Interviewer: What surface of the target does this binder cover?

Designer: Mainly a strand near the N-terminus of Rpo11, a DNA-directed RNA polymerase subunit from Aeropyrum. The binder is a nanobody, numbered sequentially along its chain. All structures and binding outcomes here are computer predictions, not measurements.

Interviewer: These are the starting sequences.

Target: MERLRIIRESRGSYVIQVYGEDHTLGTLLVEAIKRVSNPKLAYYEAVHPMEDIIQVYVKYEDDVDIKEVLRKASDYLLEVIGDFRRRYLEALERRGGGG

Binder: QVQLVESGGGLVQAGGSLRLSCAASGSSFRIFDVGWYRQAPGKQREVVATSNSGGTTYYADSVKGRFTISRDNDKNTVDLQMNNLKPEDTADYYCRAVVLLSDDYAEAYWGQGTQVTVSS

Predicted complex (target, then binder):
Amino acid sequence: MERLRIIRESRGSYVIQVYGEDHTLGTLLVEAIKRVSNPKLAYYEAVHPMEDIIQVYVKYEDDVDIKEVLRKASDYLLEVIGDFRRRYLEALERRGGGG
Amino acid sequence: QVQLVESGGGLVQAGGSLRLSCAASGSSFRIFDVGWYRQAPGKQREVVATSNSGGTTYYADSVKGRFTISRDNDKNTVDLQMNNLKPEDTADYYCRAVVLLSDDYAEAYWGQGTQVTVSS
Repeated sequence: MERLRIIRESRGSYVIQVYGEDHTLGTLLVEAIKRVSNPKLAYYEAVHPMEDIIQVYVKYEDDVDIKEVLRKASDYLLEVIGDFRRRYLEALERRGGGG
Repeated sequence: QVQLVESGGGLVQAGGSLRLSCAASGSSFRIFDVGWYRQAPGKQREVVATSNSGGTTYYADSVKGRFTISRDNDKNTVDLQMNNLKPEDTADYYCRAVVLLSDDYAEAYWGQGTQVTVSS
């Protein structure tokens, strides 16, 4: 099953279909895209009811390399998750180290 | 890489019929979604009829029962049969196709348009 498809609607205008995901990833991906690029418009919709597909709509003033934007967005999300994991493990060390 | 060419436009009297045809050509492509759109002078381009990859069709309310979209995946064509034409159907008609260029990437292509004029 294909997990992601990119549709170029026109110059600078893209729809990113993500399969098997919901509002959680949709929110994260839109925020990441805004952080790593400068879109004129970015938002997502969940495609209901039975398909578990979100669609992320991104529009830029000029055309962009959308695959590079998505790579940078995924790197940003990995950094955020990694930072959370580090803080969690530090909290565990403080409890375990007391023993 | 993919070219869409419309044909079949022209001048027709109200109540008449026209059949528009859109032919897709190029190398190494698969058509995913297709549709016909129109734009009257001073108006925004609007959807007329679409056919998705699963064979589901949609029609604008203004054309339901009068227009029929059909596609031939072997010939890479999509046609629009327009019956009982009205002056308000006067517009430039555009073919649009979403074409899979790879497993995870598609692009939308538009034809140059064909003019339909319906006189009273």

How do they meet?

Designer: The binder's CDR3 runs along the target strand, with D104, A106 and A108 making backbone hydrogen bonds to target I6 and R8. Binder R96 forms a salt bridge with target E9. Each step mutates the best design so far, the parent.

Interviewer: Start with A106Y. Besides its backbone bonds, that alanine touches target I7. Does tyrosine make the binder stickier?

Designer: No, it is predicted to be less sticky, so the parent stays. No reliable binding arrangement emerges. Perhaps the large ring fits poorly among its present neighbors.

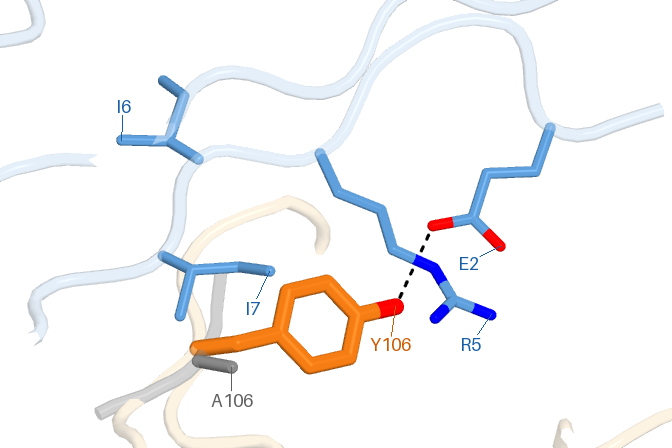
Binder A106Y near target E2, R5, I6 and I7, with the old side chain gray, the new one orange and target residues blue. Throughout, dashed lines are the polar contacts of just the one model drawn; the discussion ignores those that don't recur across predictions.

Interviewer: F32W changes a CDR1 ring lying against target R5. Would that variant bind better or worse?

Designer: Neither, it is predicted to be about the same, and is not kept. The tryptophan makes no consistent contact, while binder D104 gains a salt bridge to target K67. The changes may offset each other.

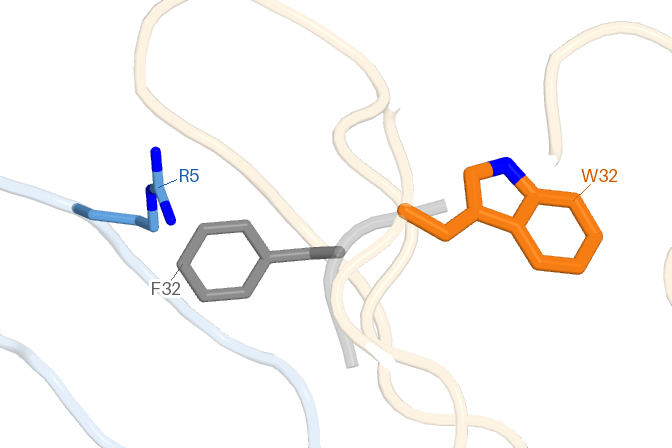
Binder F32W beside target R5.

Interviewer: What would you anticipate from V98L with A106Y? Both original side chains touch target I7.

Designer: A predicted improvement, making this the parent. L98 still meets I7, and Y106 keeps the backbone bonds while lying against target R5 and I7. Binder F32 and L100 leave R5, and binder D33 forms a salt bridge with it. Since A106Y alone fares worse, leucine seems to help accommodate the ring, though V98L is not tested alone.

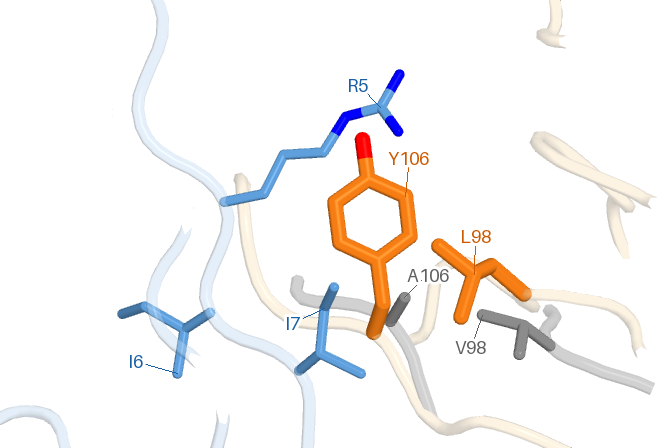
Binder V98L and A106Y with target R5, I6 and I7.

Interviewer: Consider Y105F with Y106A. Y105 touches target I6, R8 and K67, and Y106 covers R5 and I7. Is that stickier?

Designer: No, less sticky in the prediction. F105 loses R8, and A106 retains only its backbone bonds. Binder F32 returns to target R5, but D33 loses its salt bridge. The missing ring is a plausible cause, though this step cannot separate the mutations.

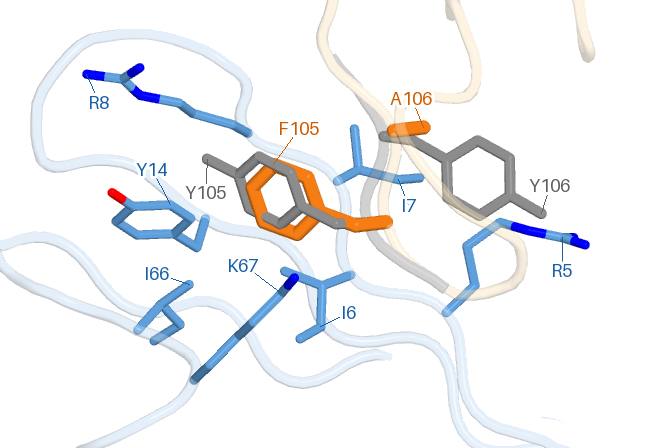
Binder Y105F and Y106A with target R5, I6, I7, R8, Y14, I66 and K67.

Interviewer: Y105F with Y106F removes the hydroxyls from those same two tyrosines. Better or worse?

Designer: Neither; predicted binding is about level, so the parent stays. F105 touches target I6, Y14, I66 and K67, and F106 keeps the tyrosine's contacts. This differs from the previous variant only at 106, suggesting that the ring there matters and its hydroxyl is dispensable.

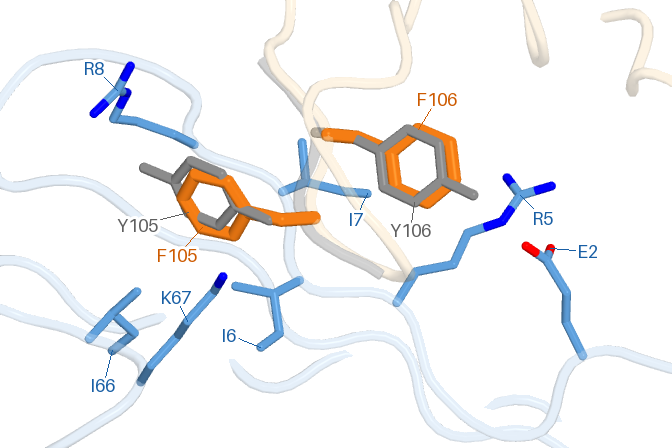
Binder Y105F and Y106F with target E2, R5, I6, I7, R8, I66 and K67.

Interviewer: What do you expect from Y105V alone, replacing the ring against target I6, R8 and K67?

Designer: Essentially no predicted change, and it is not carried forward. Valine reaches all three, although binder D104 loses its backbone bond to I6. A compact, strand-friendly hydrophobic residue seems sufficient here.

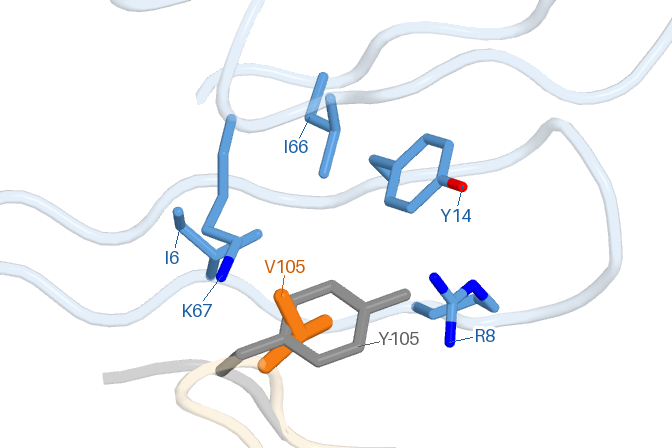
Binder Y105V with target I6, R8, Y14, I66 and K67.

Interviewer: Y105L with Y106A again replaces the rings covering target R5 through R8. Stickier?

Designer: No, it is modelled as less sticky. L105 touches only target I6, and A106 keeps just its backbone bonds. Binder D104 gains a salt bridge to target K67, but D33 loses its own to R5. This fits a need for the ring at 106, though leucine may contribute.

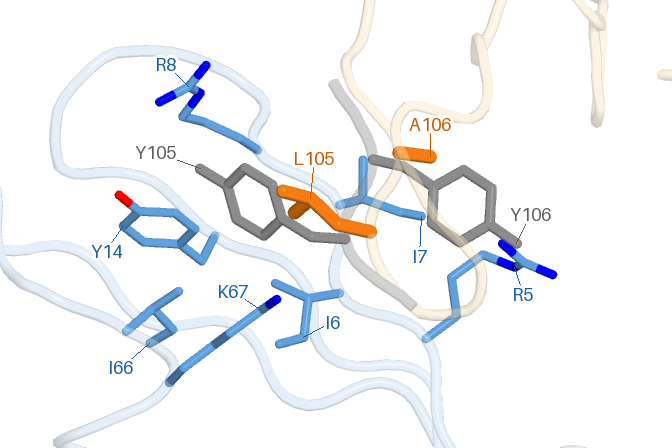
Binder Y105L and Y106A with target R5, I6, I7, R8, Y14, I66 and K67.

Interviewer: Take Y58N with L98S. Y58, in CDR2, only grazes target P49, while L98 rests on target I7. Better or worse?

Designer: Far worse; predicted binding drops sharply, with no dependable placement. I suspect serine, which is too small and polar to cover I7, but Y58N cannot be excluded.

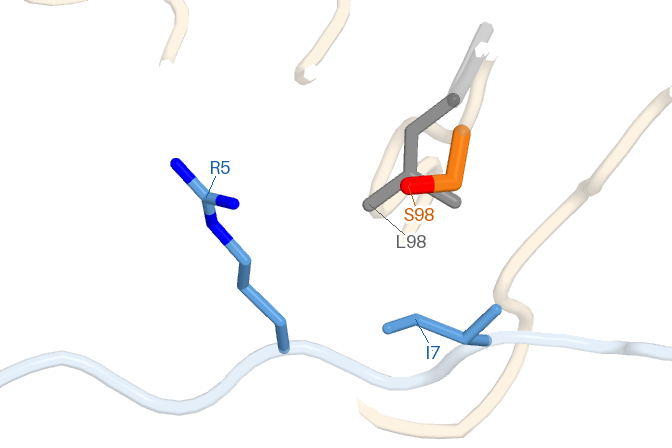
Binder L98S, overlaid on the parent's pose, with target R5 and I7.

Interviewer: And S102D with A108G? S102 just brushes target K67, while A108 bonds to the R8 backbone and touches E9.

Designer: A large predicted decline, and the complex has no convincing arrangement. Glycine removes a methyl group and adds flexibility, which may loosen the strand pairing. The added charge at 102 could also be responsible.

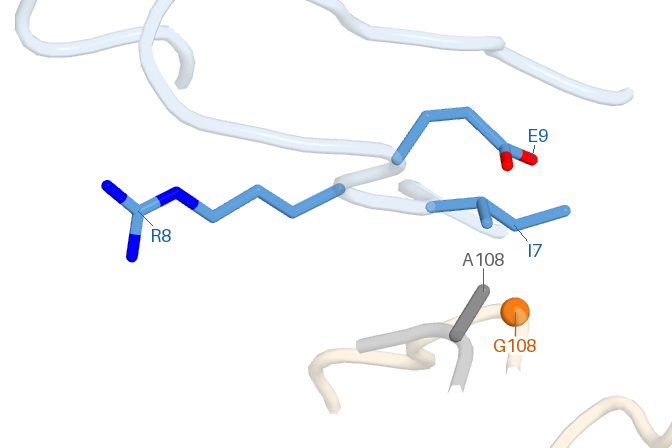
Binder A108G with target I7, R8 and E9.

Interviewer: D104 makes a backbone bond to target I6. Does D104P make the binder stickier?

Designer: Yes, it is predicted to be stickier, and becomes the parent. Proline keeps that bond, as its carbonyl can still accept one, and adds contact with target L4 and I6. Binder L98 gains target R5, while Y105 loses R8. The ring probably suits those nonpolar neighbors and may stiffen the loop.

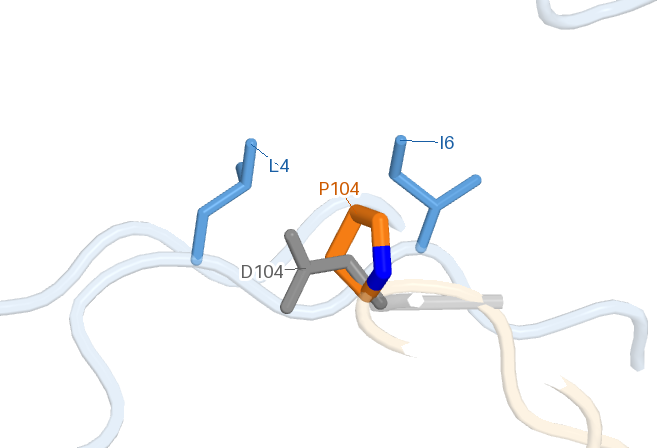
Binder D104P with target L4 and I6.

Interviewer: What about S53R with Y106A? S53 is in marginal contact with target R5. Y106 covers R5 and I7, and in this parent hydrogen-bonds to target E2. Better or worse?

Designer: Worse; predicted binding drops. R53 finds no lasting contact, and A106 again has only backbone bonds. Losing the ring is the likely cost, although arginine near target R5 could also be unfavorable.

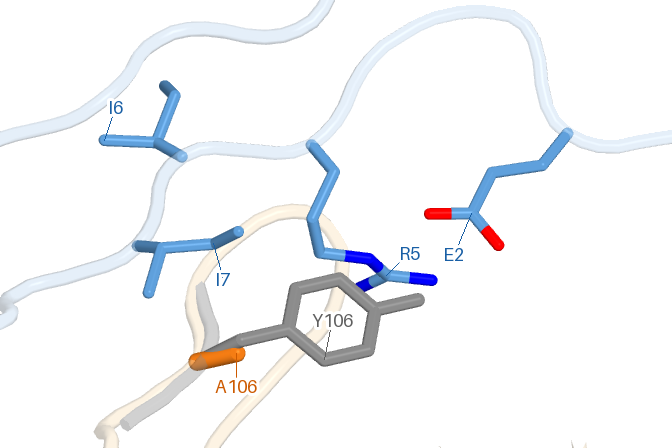
Binder Y106A with target E2, R5, I6 and I7.

Interviewer: D33 forms the salt bridge to target R5. What would you anticipate from D33E?

Designer: A predicted decline. Glutamate holds no stable contact, and binder L98 loses R5 while F32 regains it. The charge is unchanged, so the extra methylene probably misplaces the carboxylate.

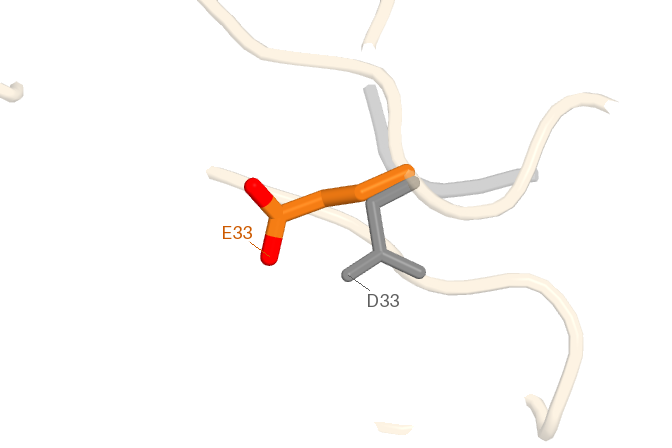
Binder D33E, with the parent overlaid on the variant's pose and no target residue near enough to draw.

Interviewer: Is R96Y with L98E stickier? R96 pairs with target E9, and L98 lies against target R5 and I7.

Designer: No, far less sticky by prediction, with no trustworthy placement. The pair removes a salt bridge and puts a charge where leucine covers nonpolar I7. Either could be costly.

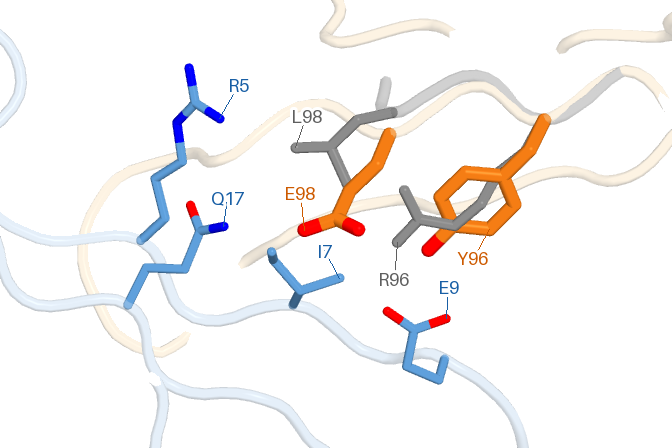
Binder R96Y and L98E, overlaid on the parent's pose, with target R5, I7, E9 and Q17.

Interviewer: P104E replaces the proline against target L4 and I6. Better or worse?

Designer: Worse; expected binding drops. The backbone bond survives, but the proline's packing goes and glutamate sits near the like charge of target E2. Binder S102 gains a hydrogen bond to target K67 and Y105 regains R8, while L98 loses R5. Both acids tried at 104 trail proline, suggesting a preference for its rigid, nonpolar ring.

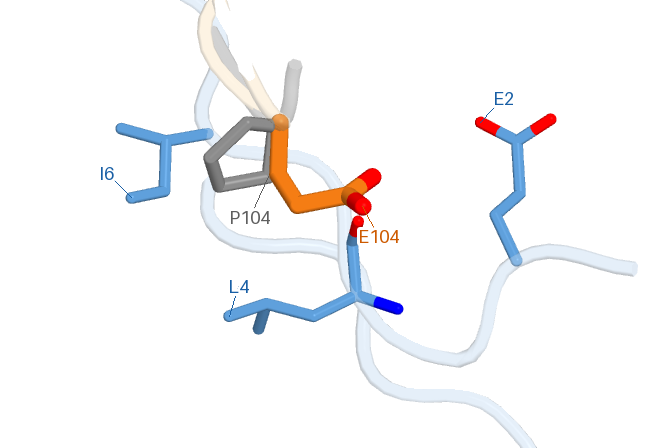
Binder P104E with target E2, L4 and I6.

Interviewer: What would L98W with P104W do? L98 contacts target R5 and I7, and P104 contacts L4 and I6.

Designer: A steep predicted decline, with no well-defined complex. Tryptophan may be too bulky at either site, so being hydrophobic appears insufficient. The two effects cannot be separated.

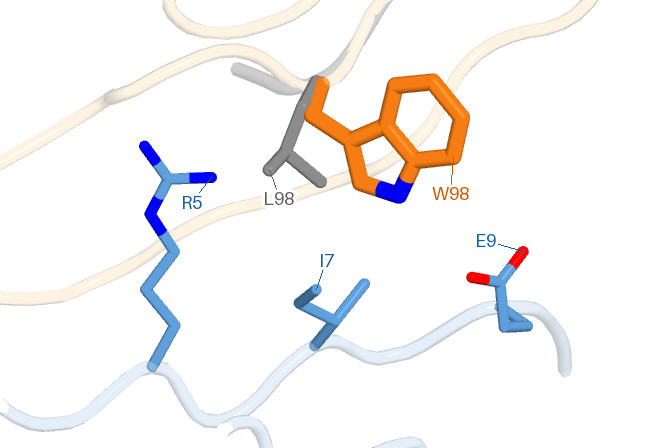
Binder L98W, overlaid on the parent's pose, with target R5, I7 and E9.

Interviewer: Does Y105V with E107Q make it stickier? Y105 touches target I6 and K67, and E107 has a salt bridge to target R8.

Designer: Yes, stickier in the prediction, and this becomes the parent. Valine keeps both contacts. Q107 lies along R8 and hydrogen-bonds to its side chain and backbone. Binder S102 and the D103 backbone gain hydrogen bonds to target K67, and framework W110 gains one to target E9. Binder R96 loses its salt bridge, and Y106 loses I7.

Glutamine's amide can both donate and accept hydrogen bonds, which may explain the fit. Y105V makes little difference in an earlier parent, but neither mutation is isolated in this one.

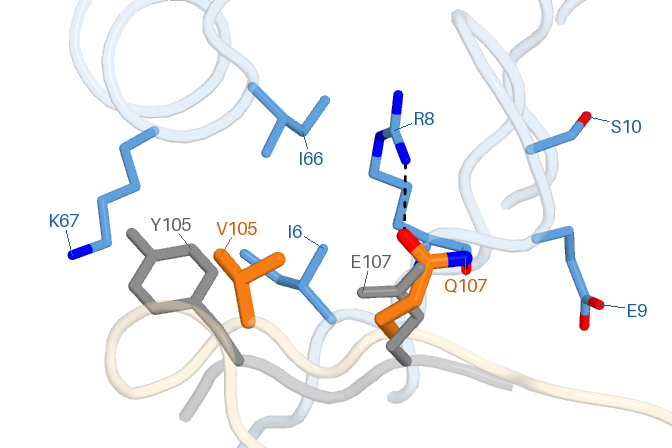
Binder Y105V and E107Q with target I6, R8, E9, S10, I66 and K67.

Interviewer: A108Y replaces the alanine that bonds to the target R8 backbone and touches E9. Better or worse?

Designer: Far worse; predicted binding falls sharply. Tyrosine contacts target I7 instead, and the alanine's interactions vanish. So do the hydrogen bonds from binder Q107 to the R8 backbone and from W110 to E9. The ring probably pries this end of the pairing apart.

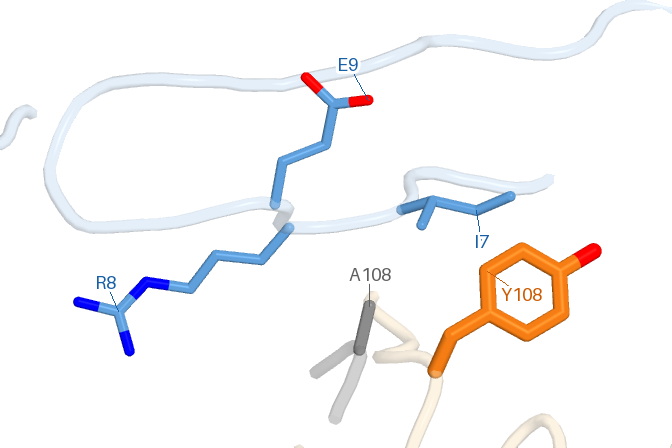
Binder A108Y with target I7, R8 and E9.

Interviewer: Which design is best overall?

Designer: The one carrying V98L, D104P, Y105V, A106Y and E107Q. It is predicted to bind far better than the start, with moderate confidence in its interface.

Its sequence: QVQLVESGGGLVQAGGSLRLSCAASGSSFRIFDVGWYRQAPGKQREVVATSNSGGTTYYADSVKGRFTISRDNDKNTVDLQMNNLKPEDTADYYCRALVLLSDPVYQAYWGQGTQVTVSS

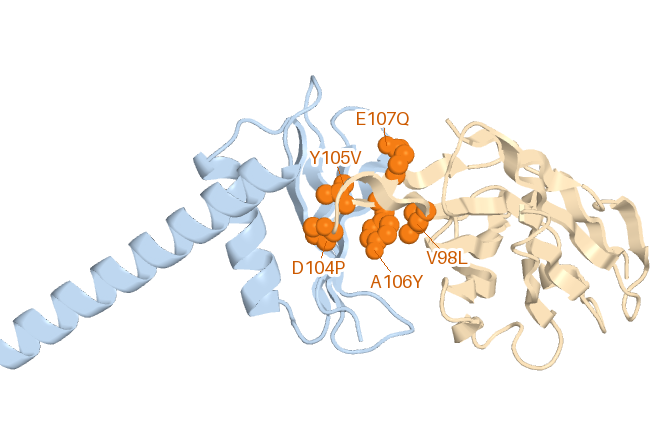
The whole final complex, with the target pale blue, the binder pale orange and side chains that differ from the start as orange spheres.

Interviewer: So what does this target want from a binder?

Designer: The predictions favor a CDR3 that pairs with the backbone of target I6 and R8 through binder positions 104, 106 and 108. They favor proline at 104 beside target L4, and leucine at 98 with an aromatic ring at 106 to cover target R5 and I7. Position 105 accepts valine or an aromatic against I6 and K67, while 108 does best as alanine. Among polar contacts, they favor aspartate at 33 for target R5 and, alongside V105, glutamine at 107 for target R8.

They argue against acids at 104, glutamate at 33 and bulk at 108. With less certainty, because those mutations come in pairs, they also discourage glycine at 108 and polar or oversized residues at 98. The choice at 106 appears to depend on 98, so those two are best considered together.